Client: How does a small protein hold on to a surface where exposed aromatic and aliphatic side chains lie among acidic ones? My target is a CBM-cenC domain-containing protein from Pseudomonas, and I am starting from a 73-residue minibinder.

Target: MSSAKSTGVDKFDHYTDFKGGHTNGWDLVKNASVIEGEKDNYYCELTAVDGFPRLANENLPFGVGKSYEISILARGSSTTYGGAHLAVIVYGAVMEGNDTFKVTSHWETYKFSFTFTGEGWSTGAIWISQALIDFGDSVVDVDNIHIQEI

Starting binder: MKVLKNENGQILAVSYRNADGEVKTKFVPGVLKDGKFEPEEVEEITKEELEEVIEEAENEEYKESLEKVLEKI

Backbone model:
């Protein structure tokens, strides 16, 4: 079940499983669609027909100087060499780990941490997208997007 | 390489292939203040075009971020 929590005593925790077609604060800005799969499983599908897909949340109440881990269940496909790549763009942050992941055809979890600096951004802003080397048939599916203060 | 630009022509992200052949995306921090994600366009640019953007850049963090991409290509 999707949830969002930010309190003065509890650490920030934001989880999105798209169940019932709900996006829990994520906007389907471009080339992004919530898909009902088998057994009532929902996920967001990102395509790259004419540019970056964009699943975005620009109103995340991150604290300056606080660190977070994002984890994303993802899979993908592409007929071009190089394959499909999940890209996660966290604005106003220093990244620790990897911001781009080559995904497989199997659901796997990808994660990294970052520290919000607030440089240029008064609230947290995250895009979930693809790294675009080739336009066309590249697809990345995402689910279980979990952002936790660490 | 491909860049995502905002309506003012500022580079927000660069997708490139590094020296090992891996696809990477570089964020360009510090350019936008309470930025908006619209409108943006993806462009294909050359190494020389990136060098020109870097040479003309006035914001030091922006310039330095793009220089790091140039180092990895």
């Amino acid at each position: 079940m999707s949830s969002a929590k930010s309190t003065g005593v509890d650490k920030f925790d934001h989880y999105t499983d798209f169940k019932g077609g709900h996006t829990n604060g994520w906007d389907l800005v471009k080339n992004a669609s919530v898909i009902e799969g088998e057994k009532d499983n929902y996920y967001c599908e990102l395509t790259a027909v004419d540019g970056f897909p964009r699943l975005a949340n620009e109103n995340l109440p991150f604290g300056v100087g606080k660190s977070y881990e994002i984890s994303i269940l993802a899979r993908g496909s592409s007929t071009t060499y190089g394959g499909a790549h999940l890209a996660v763009i966290v604005y106003g942050a220093v990244m620790e780990g990897n911001d781009t992941f080559k995904v497989t055809s199997h659901w796997e979890t990808y994660k990294f941490s970052f520290t919000f600096t607030g440089e240029g951004w008064s609230t947290g802003a995250i895009w979930i997208s693809q790294a675009l080397i080739d336009f066309g048939d590249s697809v990345v599916d995402v689910d279980n997007i979990h952002i936790q203060e660490i | 390489m491909k860049v995502l630009k905002n309506e003012n022509g500022q580079i927000l992200a660069v997708s490139y292939r590094n020296a090992d052949g891996e696809v990477k995306t570089k964020f360009v921090p510090g350019v936008l203040k309470d930025g908006k994600f619209e409108p943006e366009e993806v462009e294909e640019i050359t190494k020389e075009e990136l060098e020109e953007v870097i040479e003309e850049a006035e914001n030091e963090e922006y310039k330095e971020s793009l220089e790091k991409v140039l180092e990895k290509i």

Consultant: In general, it has to cover nonpolar surface without stranding charges or backbone polar groups away from water. Every structure and outcome we discuss is a model's prediction, and none is an experimental measurement.

Client: The first step makes three swaps in the binder: K24→R in strand 3, and L32→K and F37→T in a loop. What happens?

Consultant: Predicted binding is about the same, so the start remains the working design. Neither version settles convincingly on the target, which leaves no contacts to compare.

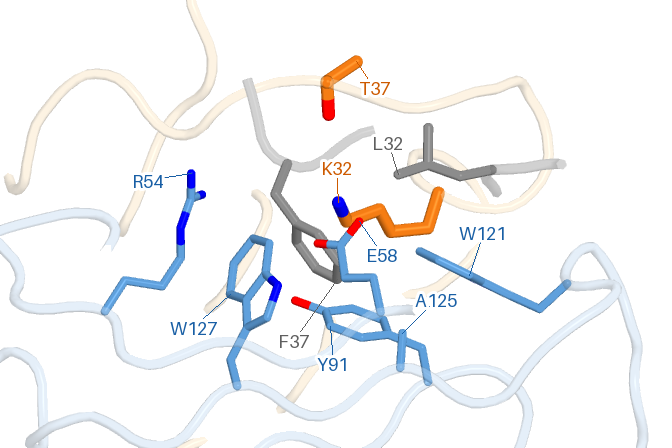
Binder swaps L32→K and F37→T near target Y91, W121 and W127, with old side chains gray, new ones orange and target residues blue. Throughout, dashed lines are the polar contacts of just the one model drawn; the description keeps to bonds found in a majority of the models.

Client: What about L4→M, V23→Q and E40→I, in strands 1, 3 and 4?

Consultant: The calculation disfavors them, and they are dropped. Position 23 turns polar and position 40 nonpolar, but without a dependable placement I cannot name a cause.

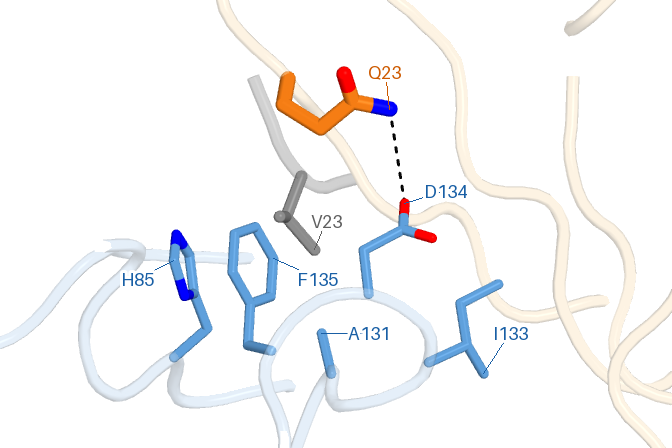
Binder V23→Q, with target H85, A131 and I133.

Client: And A13→I in strand 2, with K26→A in strand 3?

Consultant: That pair is predicted to bind more weakly and is not kept. It adds bulk and removes a positive charge, though the complex is too uncertain to show which matters.

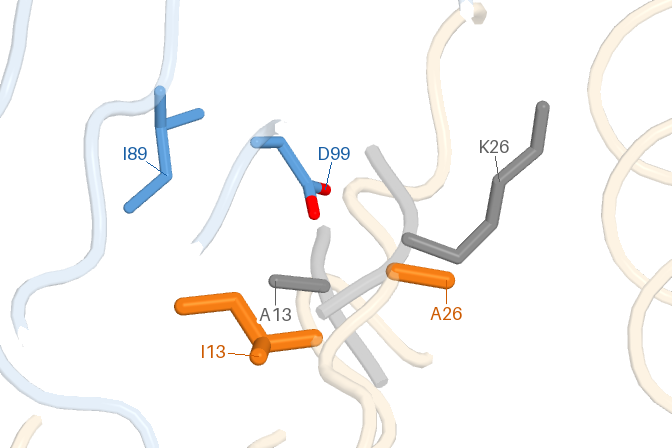
Binder A13→I and K26→A, with target I89 and D99.

Client: Suppose the strands take K2→R, R17→A and E40→Q.

Consultant: The model rates binding about as likely as before. Rearranging these charges produces no clear binding mode, and the start stays.

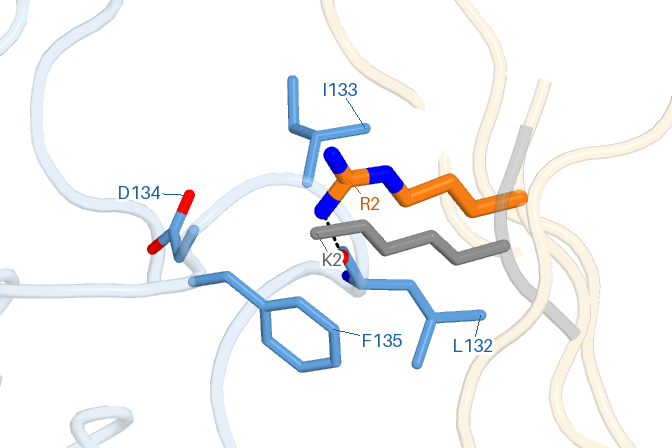
Binder K2→R beside target L132, I133, D134 and F135.

Client: What does E61→H do alone, in helix 2?

Consultant: Expected binding is essentially unchanged, so the swap is left behind. The histidine does rest against target E119 and hydrogen-bond to it, but that contact brings no overall gain.

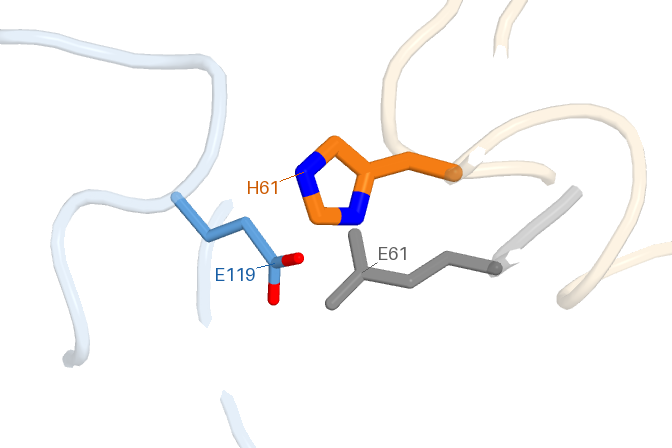
Binder E61→H beside target E119.

Client: How do the loop swaps P29→Q and K33→S fare?

Consultant: They are neither favored nor disfavored by the calculation, and neither is kept. Both introduce neutral polar groups, but the binder still has no reliable position.

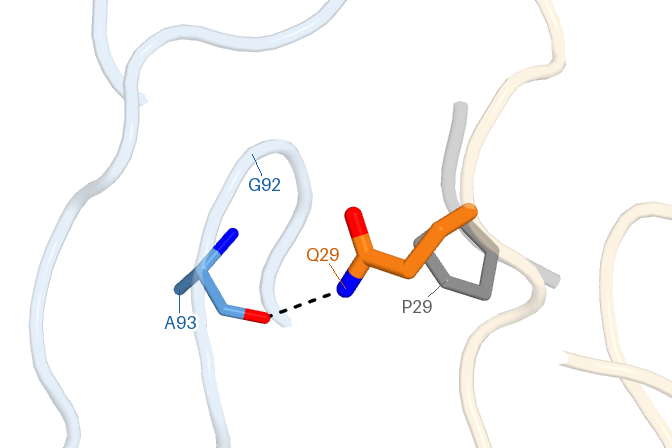
Binder P29→Q, with target G92 and A93.

Client: What about K24→T in strand 3, with K33→Y in the loop?

Consultant: This is expected to be a weaker binder, so the start stands. Two positive charges go, but no trustworthy contacts link that to the decline.

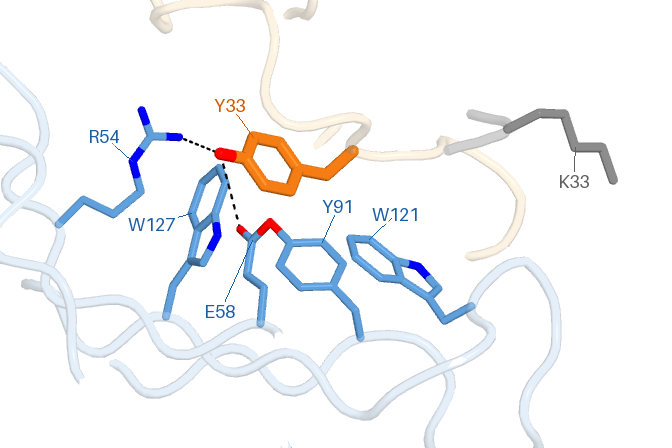
Binder K33→Y near target Y91, W121 and W127, with the old binder laid onto the new pose.

Client: And L32→Y by itself?

Consultant: It is predicted to bind about equally well and is set aside. An aromatic ring at this loop position leaves the docking unresolved.

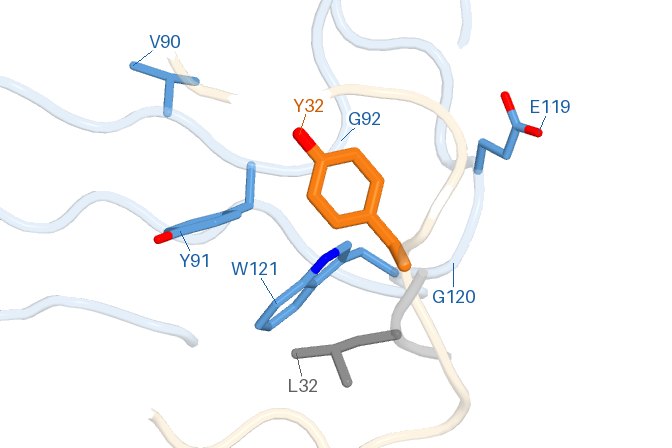
Binder L32→Y, with target Y91, G120 and W121.

Client: Next come F27→Y in strand 3, V42→I in strand 4 and E61→D in helix 2.

Consultant: That variant is less likely to bind, by the model, and is discarded. All three swaps are chemically conservative, and there is no credible interface to explain the loss.

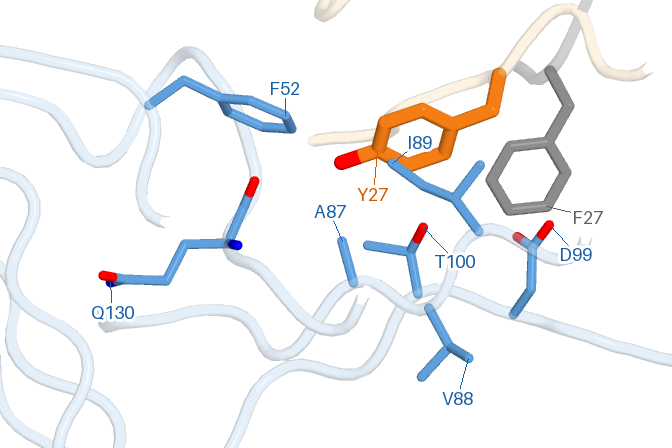
Binder F27→Y, with target F52, I89 and D99.

Client: What of K2→F in strand 1, with G30→K and F37→Y in the loop?

Consultant: The prediction hardly moves. The extra aromatic surface finds no definite partner, and the working design is still the start.

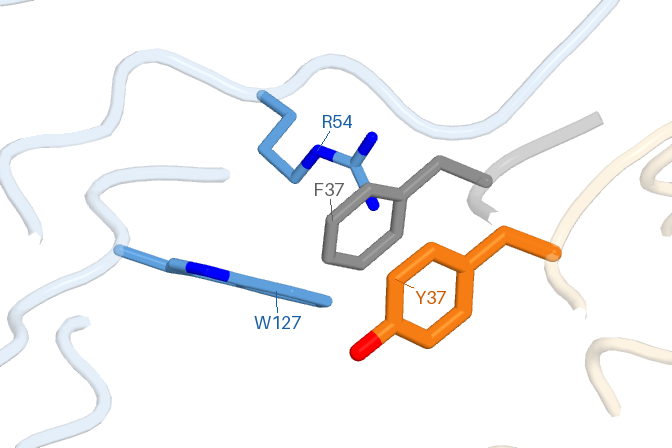
Binder F37→Y near target R54 and W127, with the old binder laid onto the new pose.

Client: How about L4→Y and L12→F, in strands 1 and 2?

Consultant: The pair is predicted to bind worse, so both leucines stay. The rings are bulkier, but the uncertain placement offers no explanation.

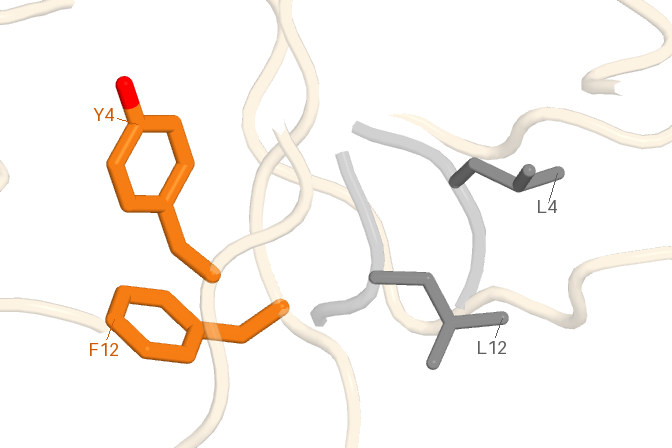
Binder L4→Y and L12→F, with the old binder laid onto the new pose and no target residue close enough to draw.

Client: What follows from F27→P in strand 3, with E61→K and K72→Q in helix 2?

Consultant: This is predicted to bind far more tightly and becomes the working design. Where the start had no settled position, binder P27 now lies against target I89, V90 and Y91, and binder K61 meets target E119. Binder Q72 makes no lasting contact.

Proline's compact ring plausibly suits that nonpolar stretch, while lysine replaces a negative charge near an acidic residue. Removing that charge was not enough when histidine stood there, though, and since these swaps arrive together, none earns sole credit.

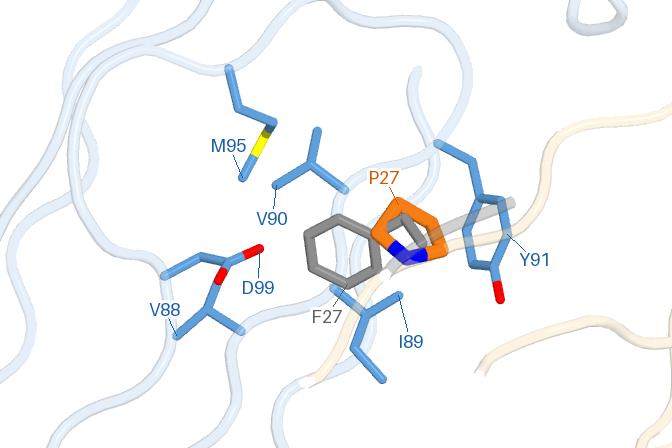
Binder F27→P, with target I89, V90 and Y91.

Client: From there, what about S15→D in strand 2, V23→I in strand 3 and V28→Q in the loop?

Consultant: The calculation strongly disfavors them, and they are dropped. In the working design, binder S15 hydrogen-bonds to the backbone of target L132, binder V23 sits against target H85 and I133, and binder V28 grazes target Y91. The variant loses its defined placement altogether. Aspartate may be costly to bury where serine fit, or isoleucine may crowd its neighbors, but this step cannot separate the causes.

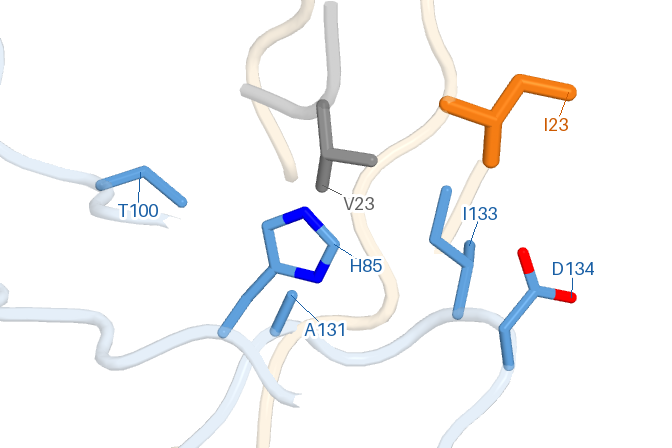
Binder V23→I near target H85, A131 and I133, with the variant laid onto the earlier design's pose.

Client: What if P27→F restores the phenylalanine, alongside E64→K in helix 2?

Consultant: Binding is predicted to be weaker, so the working design holds. Phenylalanine still reaches target I89 and Y91 but not V90, and binder K26 loses its salt bridge to target D99. Binder position 64 has no consistent contact either way. That points toward position 27, although an indirect effect of the charge reversal remains possible.

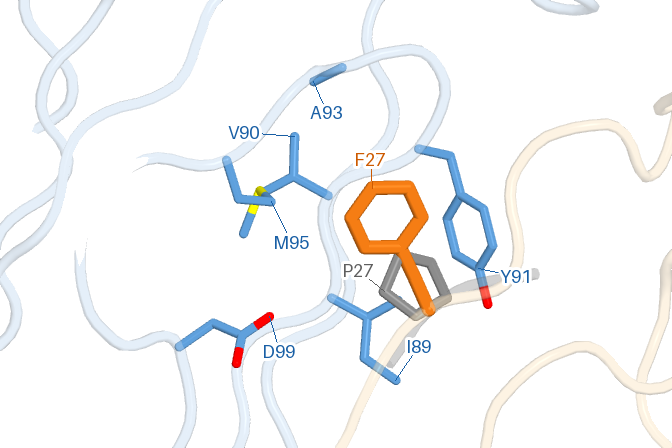
Binder P27→F, with target I89, V90, Y91 and D99.

Client: And the loop swap P29→Q, this time alone?

Consultant: It is favored by the calculation and carried forward. Proline had no steady partner, whereas glutamine hydrogen-bonds to the backbone of target G92. Nearby contacts shift too: binder L32 gains target Y91 and W127, and binder D34 forms a backbone-to-backbone hydrogen bond with target G120. In exchange, binder F37 leaves target Y91, and binder E38 and P39 let go of target R54.

The same swap made no difference alongside K33→S in the starting design. Perhaps glutamine helps only once the neighboring strand is seated, or perhaps the serine masked its effect.

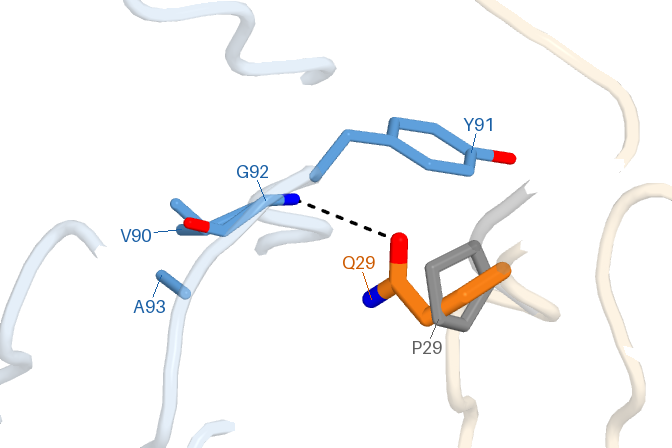
Binder P29→Q, with target V90, Y91, G92 and A93.

Client: What does P27→E do to that design?

Consultant: The result is expected to be a much weaker binder, and proline stays. Glutamate keeps contact with target Y91 and hydrogen-bonds to the G92 backbone, but gives up I89. Binder Q29 loses its own bond to G92, and binder L32 and D34 come off target W127 and W121 respectively, although binder F37 regains Y91.

This single swap shows that position 27 matters in the model. My inference is that a charged side chain covers I89 poorly, and that its new hydrogen bond merely displaces an existing one.

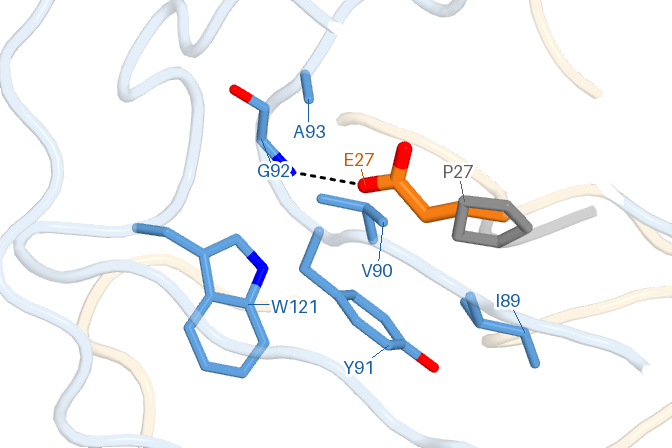
Binder P27→E, with target I89, Y91 and G92.

Client: How does K2→Y fare, in strand 1?

Consultant: Modelled binding stays level, so lysine remains. Lysine lies against target L132 and I133, and tyrosine against F52 and I133. Binder K26 gains packing against target D99, while binder L32 loses target Y91 and W127. The gains and losses appear to cancel.

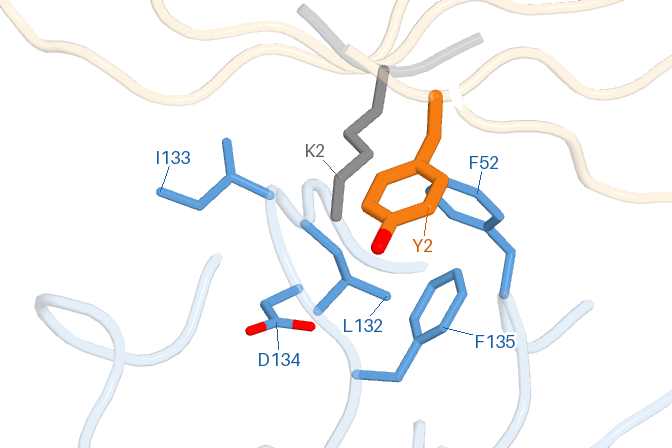
Binder K2→Y, with target F52, L132 and I133.

Client: What about A19→K in a loop, with T25→L in strand 3?

Consultant: This pair is predicted to bind better, and both join the working design. Threonine touched target A87 and I89, with a backbone hydrogen bond to T100. Leucine lacks that bond but spans target F52, A87, I89 and A131. Binder K2 trades its packing on target L132 and I133 for F52 and a hydrogen bond to the I133 backbone, and binder L12 replaces L4 against target W127.

Position 19 has no stable contact before or after. Fuller coverage of the nonpolar patch by leucine is therefore the likelier reason, though it is not tested alone.

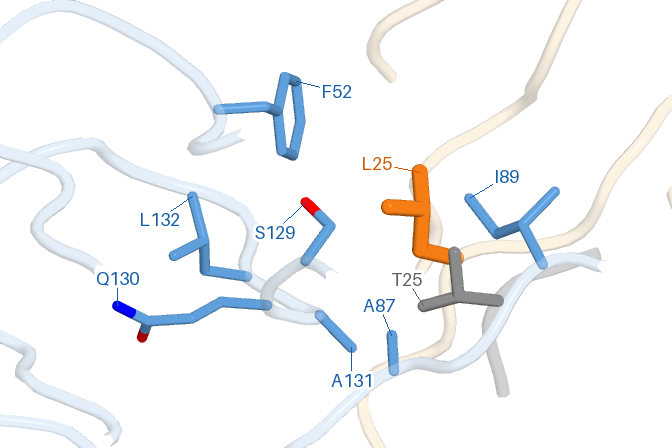
Binder T25→L, with target F52, A87, I89 and A131.

Client: And L4→E, Y16→K and L25→A, across strands 1, 2 and 3?

Consultant: By the model, that variant is far less likely to bind, and it is not kept. Beforehand, binder L4 rests on target F52, binder Y16 just brushes target I133, and binder L25 covers the patch around target A87. Afterward, no dependable arrangement remains. Putting a charge beside F52 and shrinking L25 could each spoil the nonpolar packing, and I cannot exclude a contribution from the lysine.

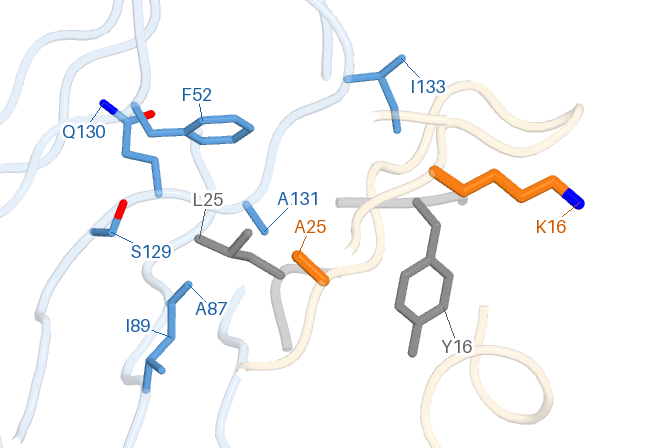
Binder L25→A and Y16→K near target F52, A87, I89 and I133, with the variant laid onto the earlier design's pose.

Client: Which design comes out best overall?

Consultant: The one carrying A19→K, T25→L, F27→P, P29→Q, E61→K and K72→Q. It is predicted to bind far better than the start, with a confidently modelled interface.

Its sequence is: MKVLKNENGQILAVSYRNKDGEVKLKPVQGVLKDGKFEPEEVEEITKEELEEVIEEAENEKYKESLEKVLEQI

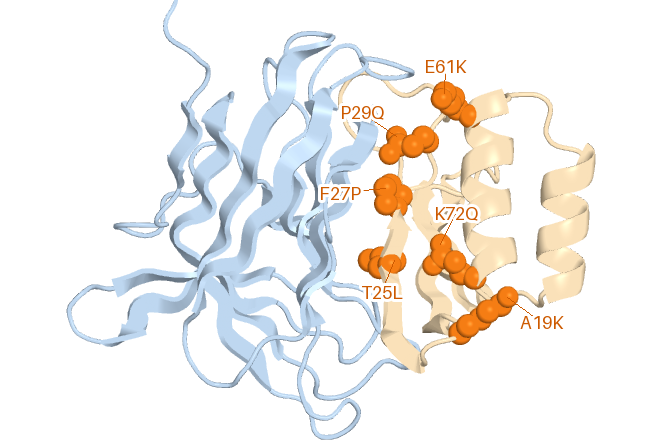
The whole final complex, with the target pale blue, the binder pale orange and side chains that differ from the start as orange spheres.

Client: So what does this target want from a binder?

Consultant: The predictions favor nonpolar side chains along binder strand 3: valine at 23 against target Y81, H85 and A131, leucine at 25 across target F52, A87, I89 and A131, and proline at 27 on target I89 and Y91. Binder K2, L4, S15 and V42 also gather around target F52, while the aromatic binder F37 meets target Y91, W121 and W127.

Around that core, they favor polar groups with matching partners. Binder Q29 hydrogen-bonds to the target backbone at V90 and G92, and binder S15 does so at L132. Binder K26 and K36 form salt bridges with target D99 and D27 respectively, and binder K61 lies against target E119. Proline at 27 and glutamine at 29 have support from single swaps, while the rest depends on grouped swaps or modelled contacts.

The clearest thing to avoid is glutamate at 27. With less certainty, the predictions also argue against phenylalanine there, against shrinking L25, and against acidic side chains at 4 or 15.